# A minibinder against threonylcarbamoyl-AMP synthase

The binder covers a surface formed by a helix, the loop after it and the C-terminal strands of threonylcarbamoyl-AMP synthase from an unclassified Bacteroidota organism. The target sequence may represent one domain of the protein.

Target sequence: MNEQIVNEISKCVQTLREGGFIIFPNEIGWCIGCYLTDTENVNKLAAGDYEFGSVLLEDEGKLGKYVKVLPDTIWDLIQFSTKPMILWLQGAVNLSPALITESGEAAFRIPKDEFTNVLLHKAGKPIYAALLPVQEQPAKTTSILNKPGFVVNLRLSQKANTDELVVMSLTPSGQISFLKK

Starting binder, 67 residues: MEELKKVRIIYKGEVKEFNATIASLVYFLLDRVADPGDKVSIFLVGDYINVYLYLPDDKLSIEEIEL

A model of the two together, with the target as the first chain:
Amino acid sequence: MNEQIVNEISKCVQTLREGGFIIFPNEIGWCIGCYLTDTENVNKLAAGDYEFGSVLLEDEGKLGKYVKVLPDTIWDLIQFSTKPMILWLQGAVNLSPALITESGEAAFRIPKDEFTNVLLHKAGKPIYAALLPVQEQPAKTTSILNKPGFVVNLRLSQKANTDELVVMSLTPSGQISFLKK
Amino acid sequence: MEELKKVRIIYKGEVKEFNATIASLVYFLLDRVADPGDKVSIFLVGDYINVYLYLPDDKLSIEEIEL
């Protein structure tokens, strides 16, 4: 990963540690994100008019902190899928109530793009993120939703879009229901 | 990753069996099955991975399924 990208990730992490929001490119487009542990920030994003909000985890091994029972099939889906996936999983725990449906489901994603993977690794904590309704890089700002803010100043290496995004729910018994293709 | 598994695809009372990789099964599900409203149930039954397809729009016949 080149020095420019590493510097942008470092600025993202600094902003997250200050209790702020980041706007960053990833596999589904331009997203707004905050540390999952920043409950006020999470609640602001969850109440906002954003699509595809999900808990971004560095790897599938992190799911056990947030979901009581994980079906055995989930590991193969994550391992072998080449598409971005949002997994709605039942039995959600240790999350803001704003992220949990009445049926106890919450949305998770293990990002496949390099930028977001390294961001999550350097951040050291999960990030709650949702899609911004924009086609292009948002304007620079140092304040987002009345908090510290940082907008990544990088062009996407390819145009990201939701056409490849798969959204599914997966029950503890292993039933899969597809919600978007 | 190249390990072959015994897979049964069950759809509308018909069954087709394969020796297939897990990767090819995942590709099939995401490419051919993952439309809104589609459902899949996956169980281990003996040596087989049984894959039950519930496709509301009748978009596939069992004969055309390949893994």

All structures here are predicted, and every binding outcome is computed from them rather than measured.

The binder's first helix lies against target F80, and its third strand pairs through backbone hydrogen bonds with target I176 and F178. Mutations are always in the binder. Each variant is made from, and compared with, the best design so far, called the incumbent.

## 1. M1Y/V40F

Binder M1 rests on target F80, and V40 forms a backbone hydrogen bond with target I176. Together the mutations are expected to hurt badly. The variant cannot be placed reliably on the target. A phenyl ring may crowd the paired strands, though the tyrosine could also be responsible.

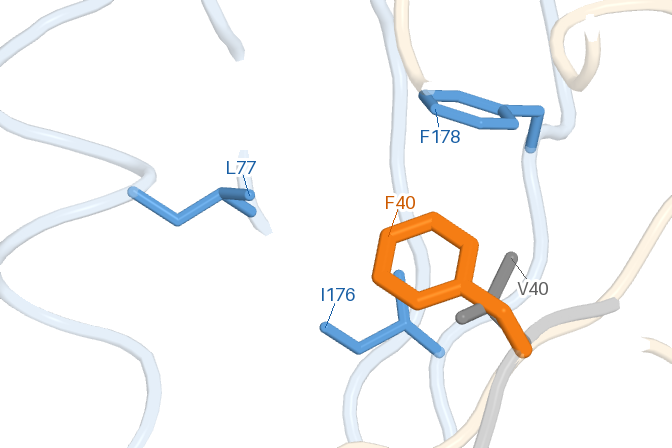
V40F beside target L77, I176 and F178, with the old side chain gray, the new one orange and target residues blue. Only one of the repeated predictions is pictured each time, with dashes for its possible hydrogen bonds; some don't hold up in repeat predictions, and the text doesn't count them.

## 2. V26W/D38L

V26, in the binder's helix, contacts target F80, while the D38 backbone bonds to target F178. This pair is expected to hurt, and the binding mode becomes uncertain. Tryptophan may be too large for valine's space, but its effect cannot be separated from that of D38L.

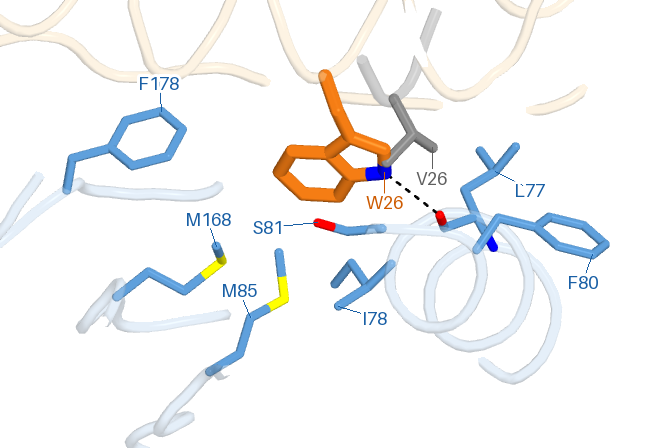
V26W with target L77, I78, F80, S81, M85, M168 and F178.

## 3. K39E

Binder K39 lies against target S177 along the paired strands. Reversing its charge is expected to hurt. No dependable complex emerges, and the original contact with a neutral serine does not explain why.

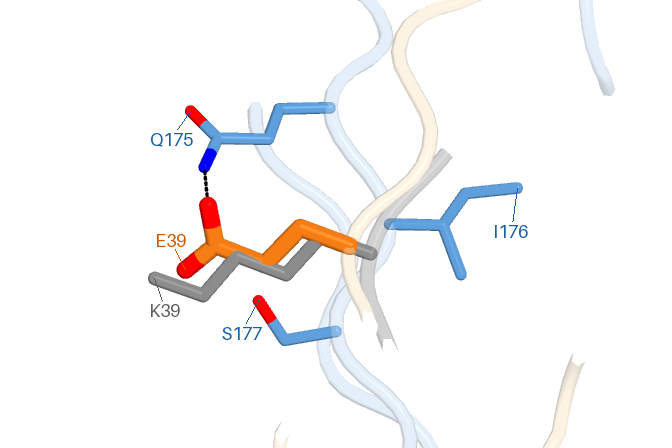
K39E with target Q175, I176 and S177.

## 4. A34I

A34, in the loop after the binder's helix, sits against target F178. Isoleucine is expected to hurt severely and leaves the binder's position unresolved. Its larger, branched side chain probably fits poorly so close to the aromatic ring.

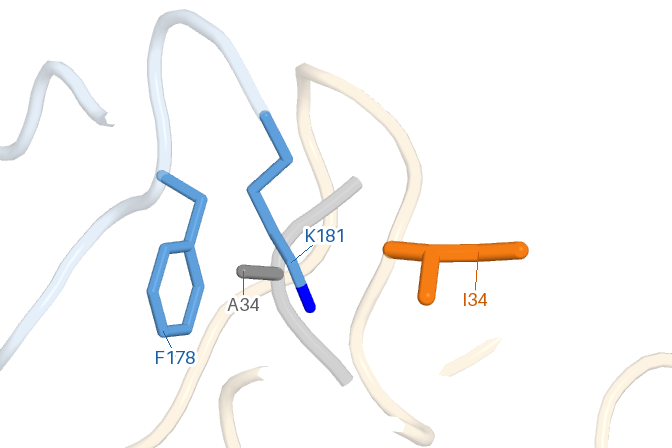
A34I beside target F178 and K181.

## 5. L29E/D35N

Binder L29 grazes target F178, and D35 brushes F178 and K181. The two mutations are expected to hurt a great deal, with no convincing placement for the variant. Replacing a helix leucine with a charge could disturb the binder's own packing, although D35N is not tested alone.

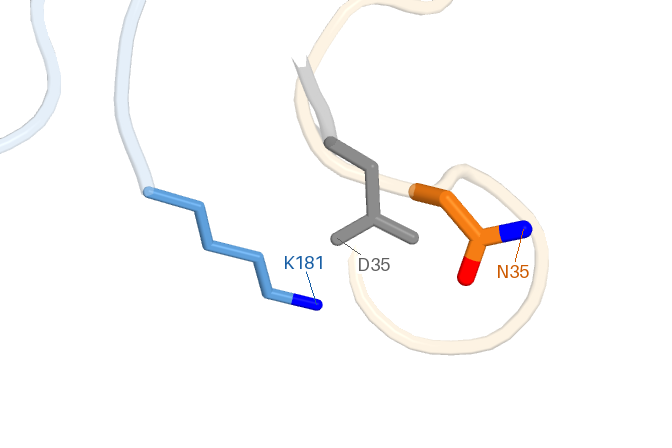
D35N near target K181, with the two designs superimposed.

## 6. V26P/D35T

Binder V26 touches target F80, whereas D35 only skims F178 and K181. The variant is expected to hurt binding sharply, and how it would dock is unclear. Proline lacks the amide hydrogen a helix needs, making V26P the likelier cause.

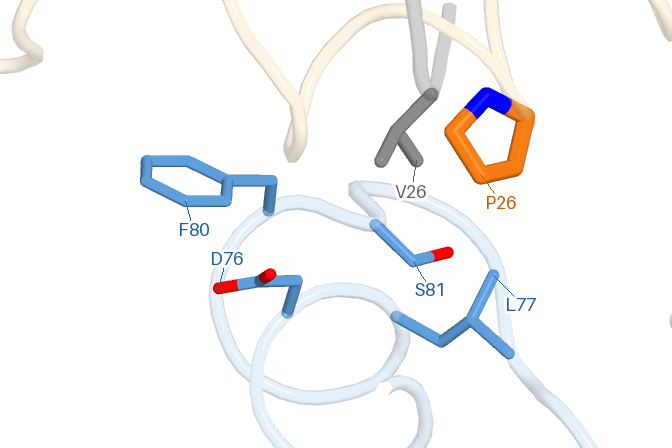
V26P with target D76, L77, F80 and S81, with the two designs superimposed.

## 7. P36E

The binder's loop residue P36 lies on target L179 and K180. Glutamate is expected to help, and this variant becomes the incumbent.

E36 keeps those contacts, while binder V26 now reaches target L77 and L30 reaches M85. A negative charge plausibly suits the lysine-rich end of the target, though no salt bridge is seen. Removing proline may also let the helix settle closer.

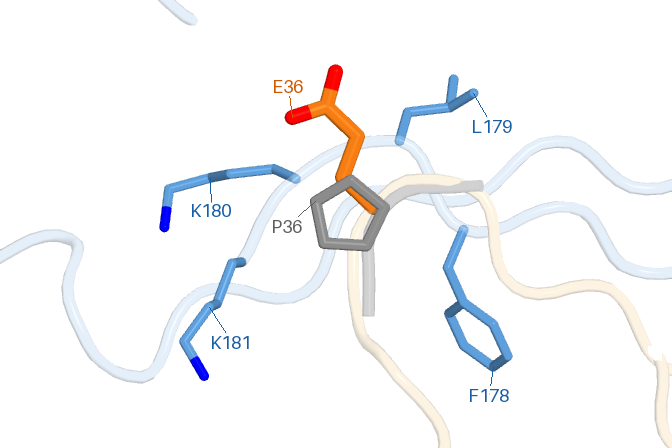
P36E with target F178, L179, K180 and K181.

## 8. L30K/D38M

Binder L30 nestles against target S81 and M85 and makes a backbone hydrogen bond to K83. D38 pairs with target F178. These mutations are expected to hurt heavily, and the model finds no trustworthy arrangement. Lysine probably brings charge to a spot that suits a hydrocarbon, though D38M may contribute.

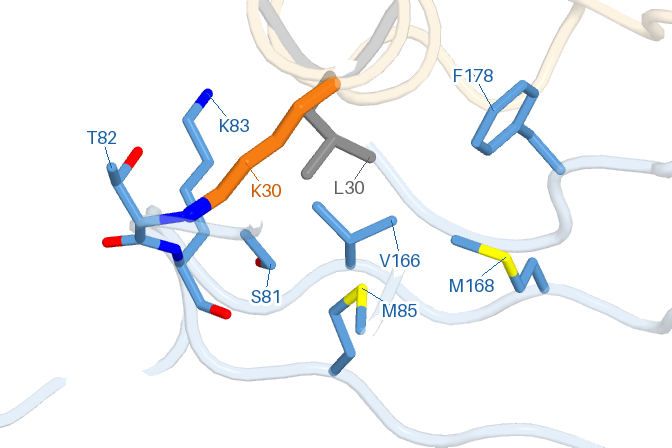
L30K with target S81, T82, K83, M85, V166, M168 and F178, with the two designs superimposed.

## 9. D31N/R32K

In the incumbent, D31 makes only slight contact with target K83, and R32 has no consistent partner on the target. The pair is expected to help, so both mutations are carried forward.

N31 hydrogen-bonds to K83, while K32 still makes no lasting contact. That points to the neutral amide as the useful change, but neither mutation is isolated.

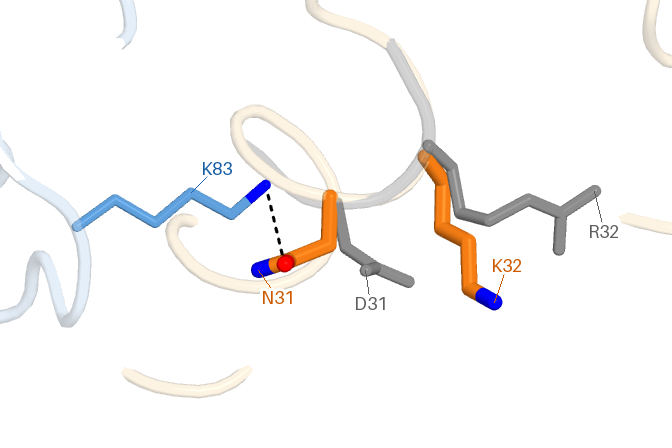
D31N and R32K with target K83.

## 10. I22H

I22, early in the binder's helix, leans on target D76 and F80. Histidine here is expected to hurt.

H22 keeps both contacts and adds a hydrogen bond to D76. Binder V26 also reaches D76, and I42 gains a backbone bond with target G174. These additions do not explain the loss; perhaps isoleucine's nonpolar fit against F80 is worth more.

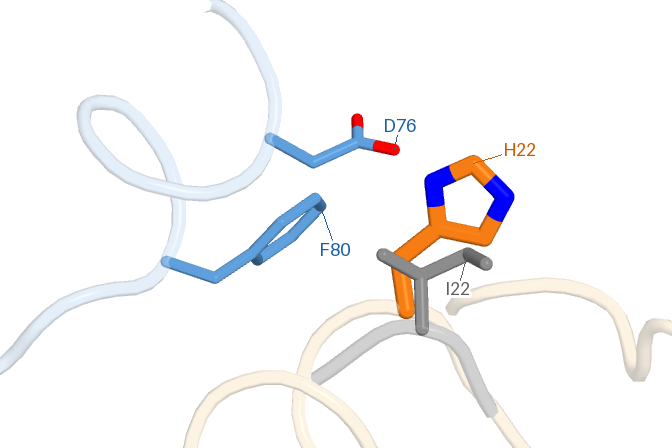
I22H beside target D76 and F80.

## 11. A34F/E36R

Binder A34 meets target F178, and E36 now only grazes F178 and K180. Changing both is expected to hurt greatly, leaving no credible docked structure. Phenylalanine may crowd position 34 as isoleucine seemed to, and arginine may be repelled by the target's terminal lysines.

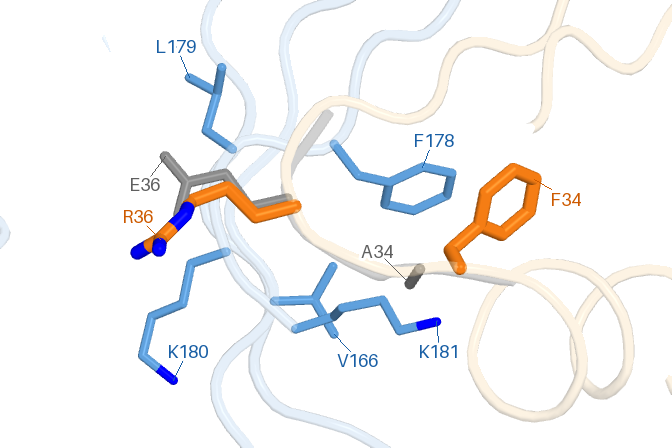
A34F and E36R with target V166, F178, L179, K180 and K181.

## 12. A34P/D35K

A34 rests against target F178, which the neighbouring binder residue D35 just brushes. This combination is expected to help and becomes the new incumbent.

P34 stays on F178 and makes a backbone hydrogen bond to target K181, while K35 touches both only lightly. Binder L29 gains a backbone bond to K181, N31 settles against target K83, and V40 against F178. Compact proline may shape the loop without the crowding suspected for isoleucine and phenylalanine, although K35 may share the credit.

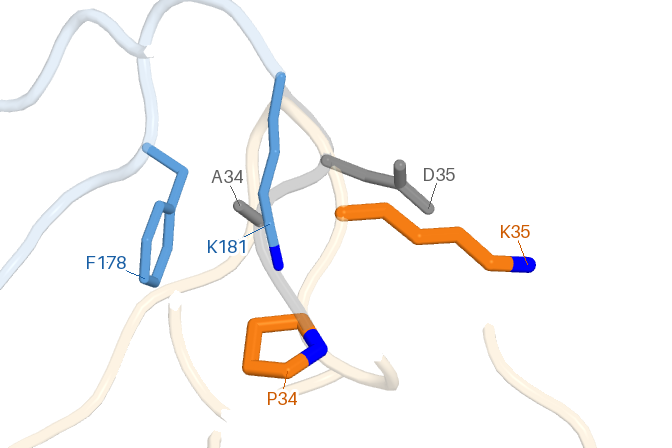
A34P and D35K with target F178 and K181, with the two designs superimposed.

## 13. A23R/G37S

Binder A23 touches target F80, and G37 pairs its backbone with target F178. The mutations are expected to hurt substantially.

R23 still meets F80, but S37 trades the F178 pairing for a backbone bond to target K181. Binder V33 also bonds to K181, and V26 reaches target D76. Meanwhile L29 loses its K181 bond, L30 leaves M85, and N31 no longer nestles against K83. Glycine may permit a backbone shape that serine resists, though arginine could also shift the helix.

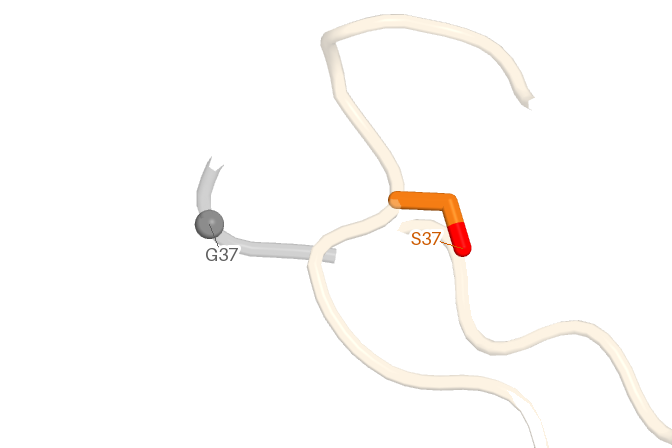
G37S with the two designs superimposed and no target residue near enough to draw.

## 14. S61T

S61 sits in a binder loop with no regular target contact. Threonine is expected to make little difference, so the incumbent stays. T61 is likewise off the interface, which probably explains the tolerance.

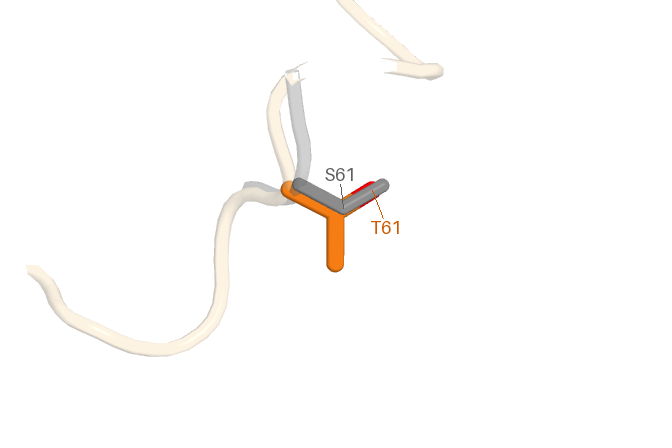
S61T, with no target residue near enough to draw.

## 15. I10F

I10, in the binder's first strand, has no persistent contact with the target. Phenylalanine is expected neither to help nor to hurt, and is not kept. The ring finds no target partner either, so its bulk seems to matter little.

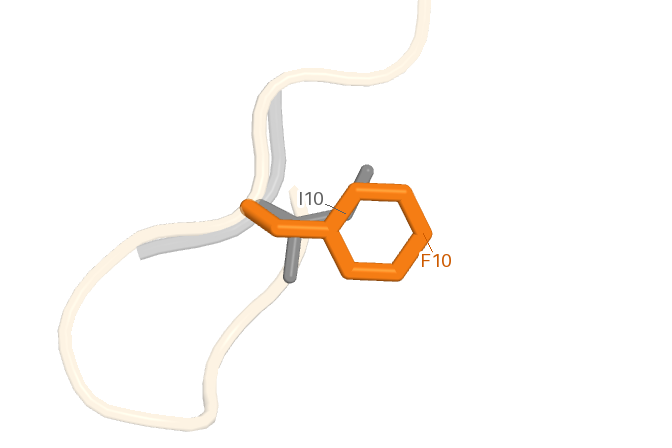
I10F, with no target residue within drawing range.

## 16. K39E/F43K

Binder K39 lies on target S177, and F43 skims S173. Predicted binding is essentially unchanged, and the incumbent remains.

E39 and K43 keep those same contacts, and binder I42 adds one with target I176. K39E alone was expected to hurt in variant 3, so its effect appears to depend on context. Either F43K or the mutations adopted since may compensate.

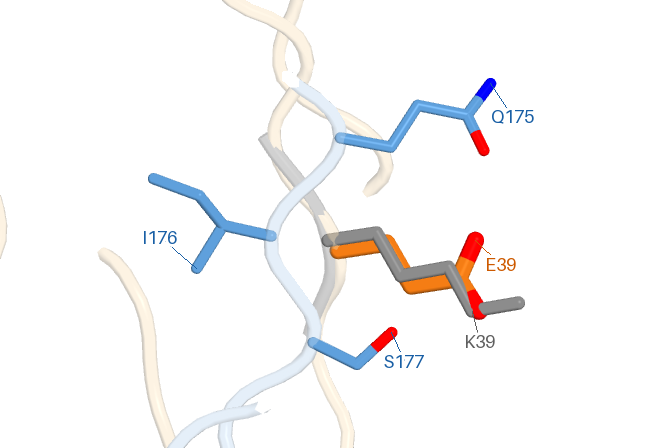
K39E alongside target Q175, I176 and S177.

## 17. K5E/K35D

Binder K5 makes no sustained target contact, while K35 lightly touches target F178 and K181. The two charge reversals are expected to hurt considerably.

E5 remains off the interface, and D35 grazes only F178. So small a change in contacts does not account for the drop. An effect on overall charge or loop shape is possible.

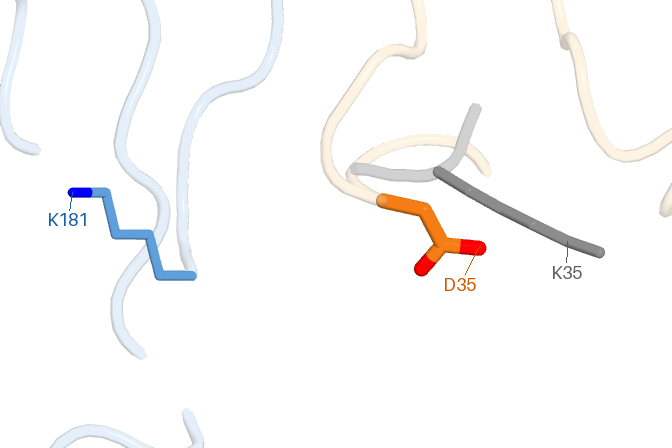
K35D near target K181.

## 18. L30R/N31L

Binder L30 sits against target S81 and M85, and N31 touches and hydrogen-bonds to K83. Replacing both is expected to hurt markedly. The complex can no longer be modelled with confidence. Arginine puts charge near M85, as lysine did in variant 8, and leucine cannot make asparagine's side-chain hydrogen bond, so either could be the cause.

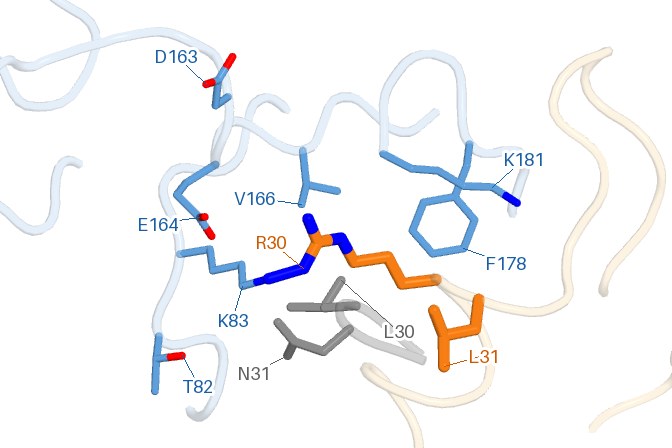
L30R and N31L with target T82, K83, D163, E164, V166, F178 and K181.

## The resulting design

The best design overall is variant 12, which carries D31N/R32K/A34P/D35K/P36E. It is predicted to bind far better than the starting binder, with a confidently modelled interface.

Final sequence: MEELKKVRIIYKGEVKEFNATIASLVYFLLNKVPKEGDKVSIFLVGDYINVYLYLPDDKLSIEEIEL

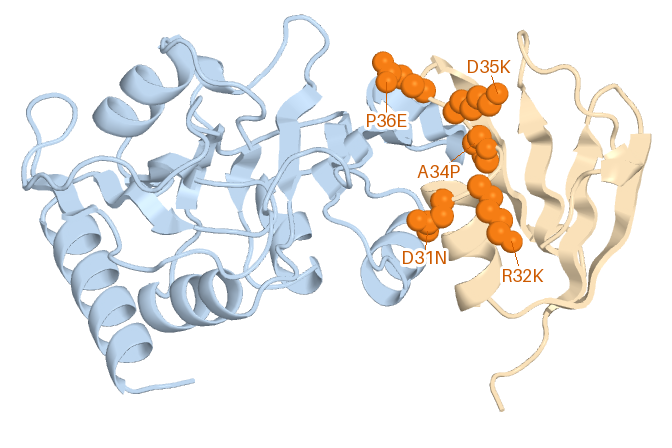
The final complex, with the target pale blue, the binder pale orange and side chains that differ from the start as orange spheres.

## What this target wants from a binder

The predictions favor a nonpolar helix face, with binder I22, A23 and V26 on target F80, V26 also on L77, and L30 on S81 and M85. At the end of that helix, they favor an asparagine at position 31 that can hydrogen-bond to target K83.

They also favor preserving the strand pairing: binder G37 and D38 with target F178, V40 with I176, and I42 with G174. In the connecting loop, the preferred pattern is a compact residue at 34 against F178, lysine at 35 in company with P34, and glutamate at 36 beside target L179 and K180. The backbones of binder L29 and P34 hold target K181.

The clearest things to avoid, each tested alone, are isoleucine at 34 and histidine at 22, whose extra hydrogen bond brings no predicted gain. Paired mutations also caution against bulk at 26 or 40, proline at 26, positive charge at 30 or 36, and replacing G37 or D38. Position 39 depends on context, while positions 10 and 61 tolerate the substitutions tried without predicted benefit.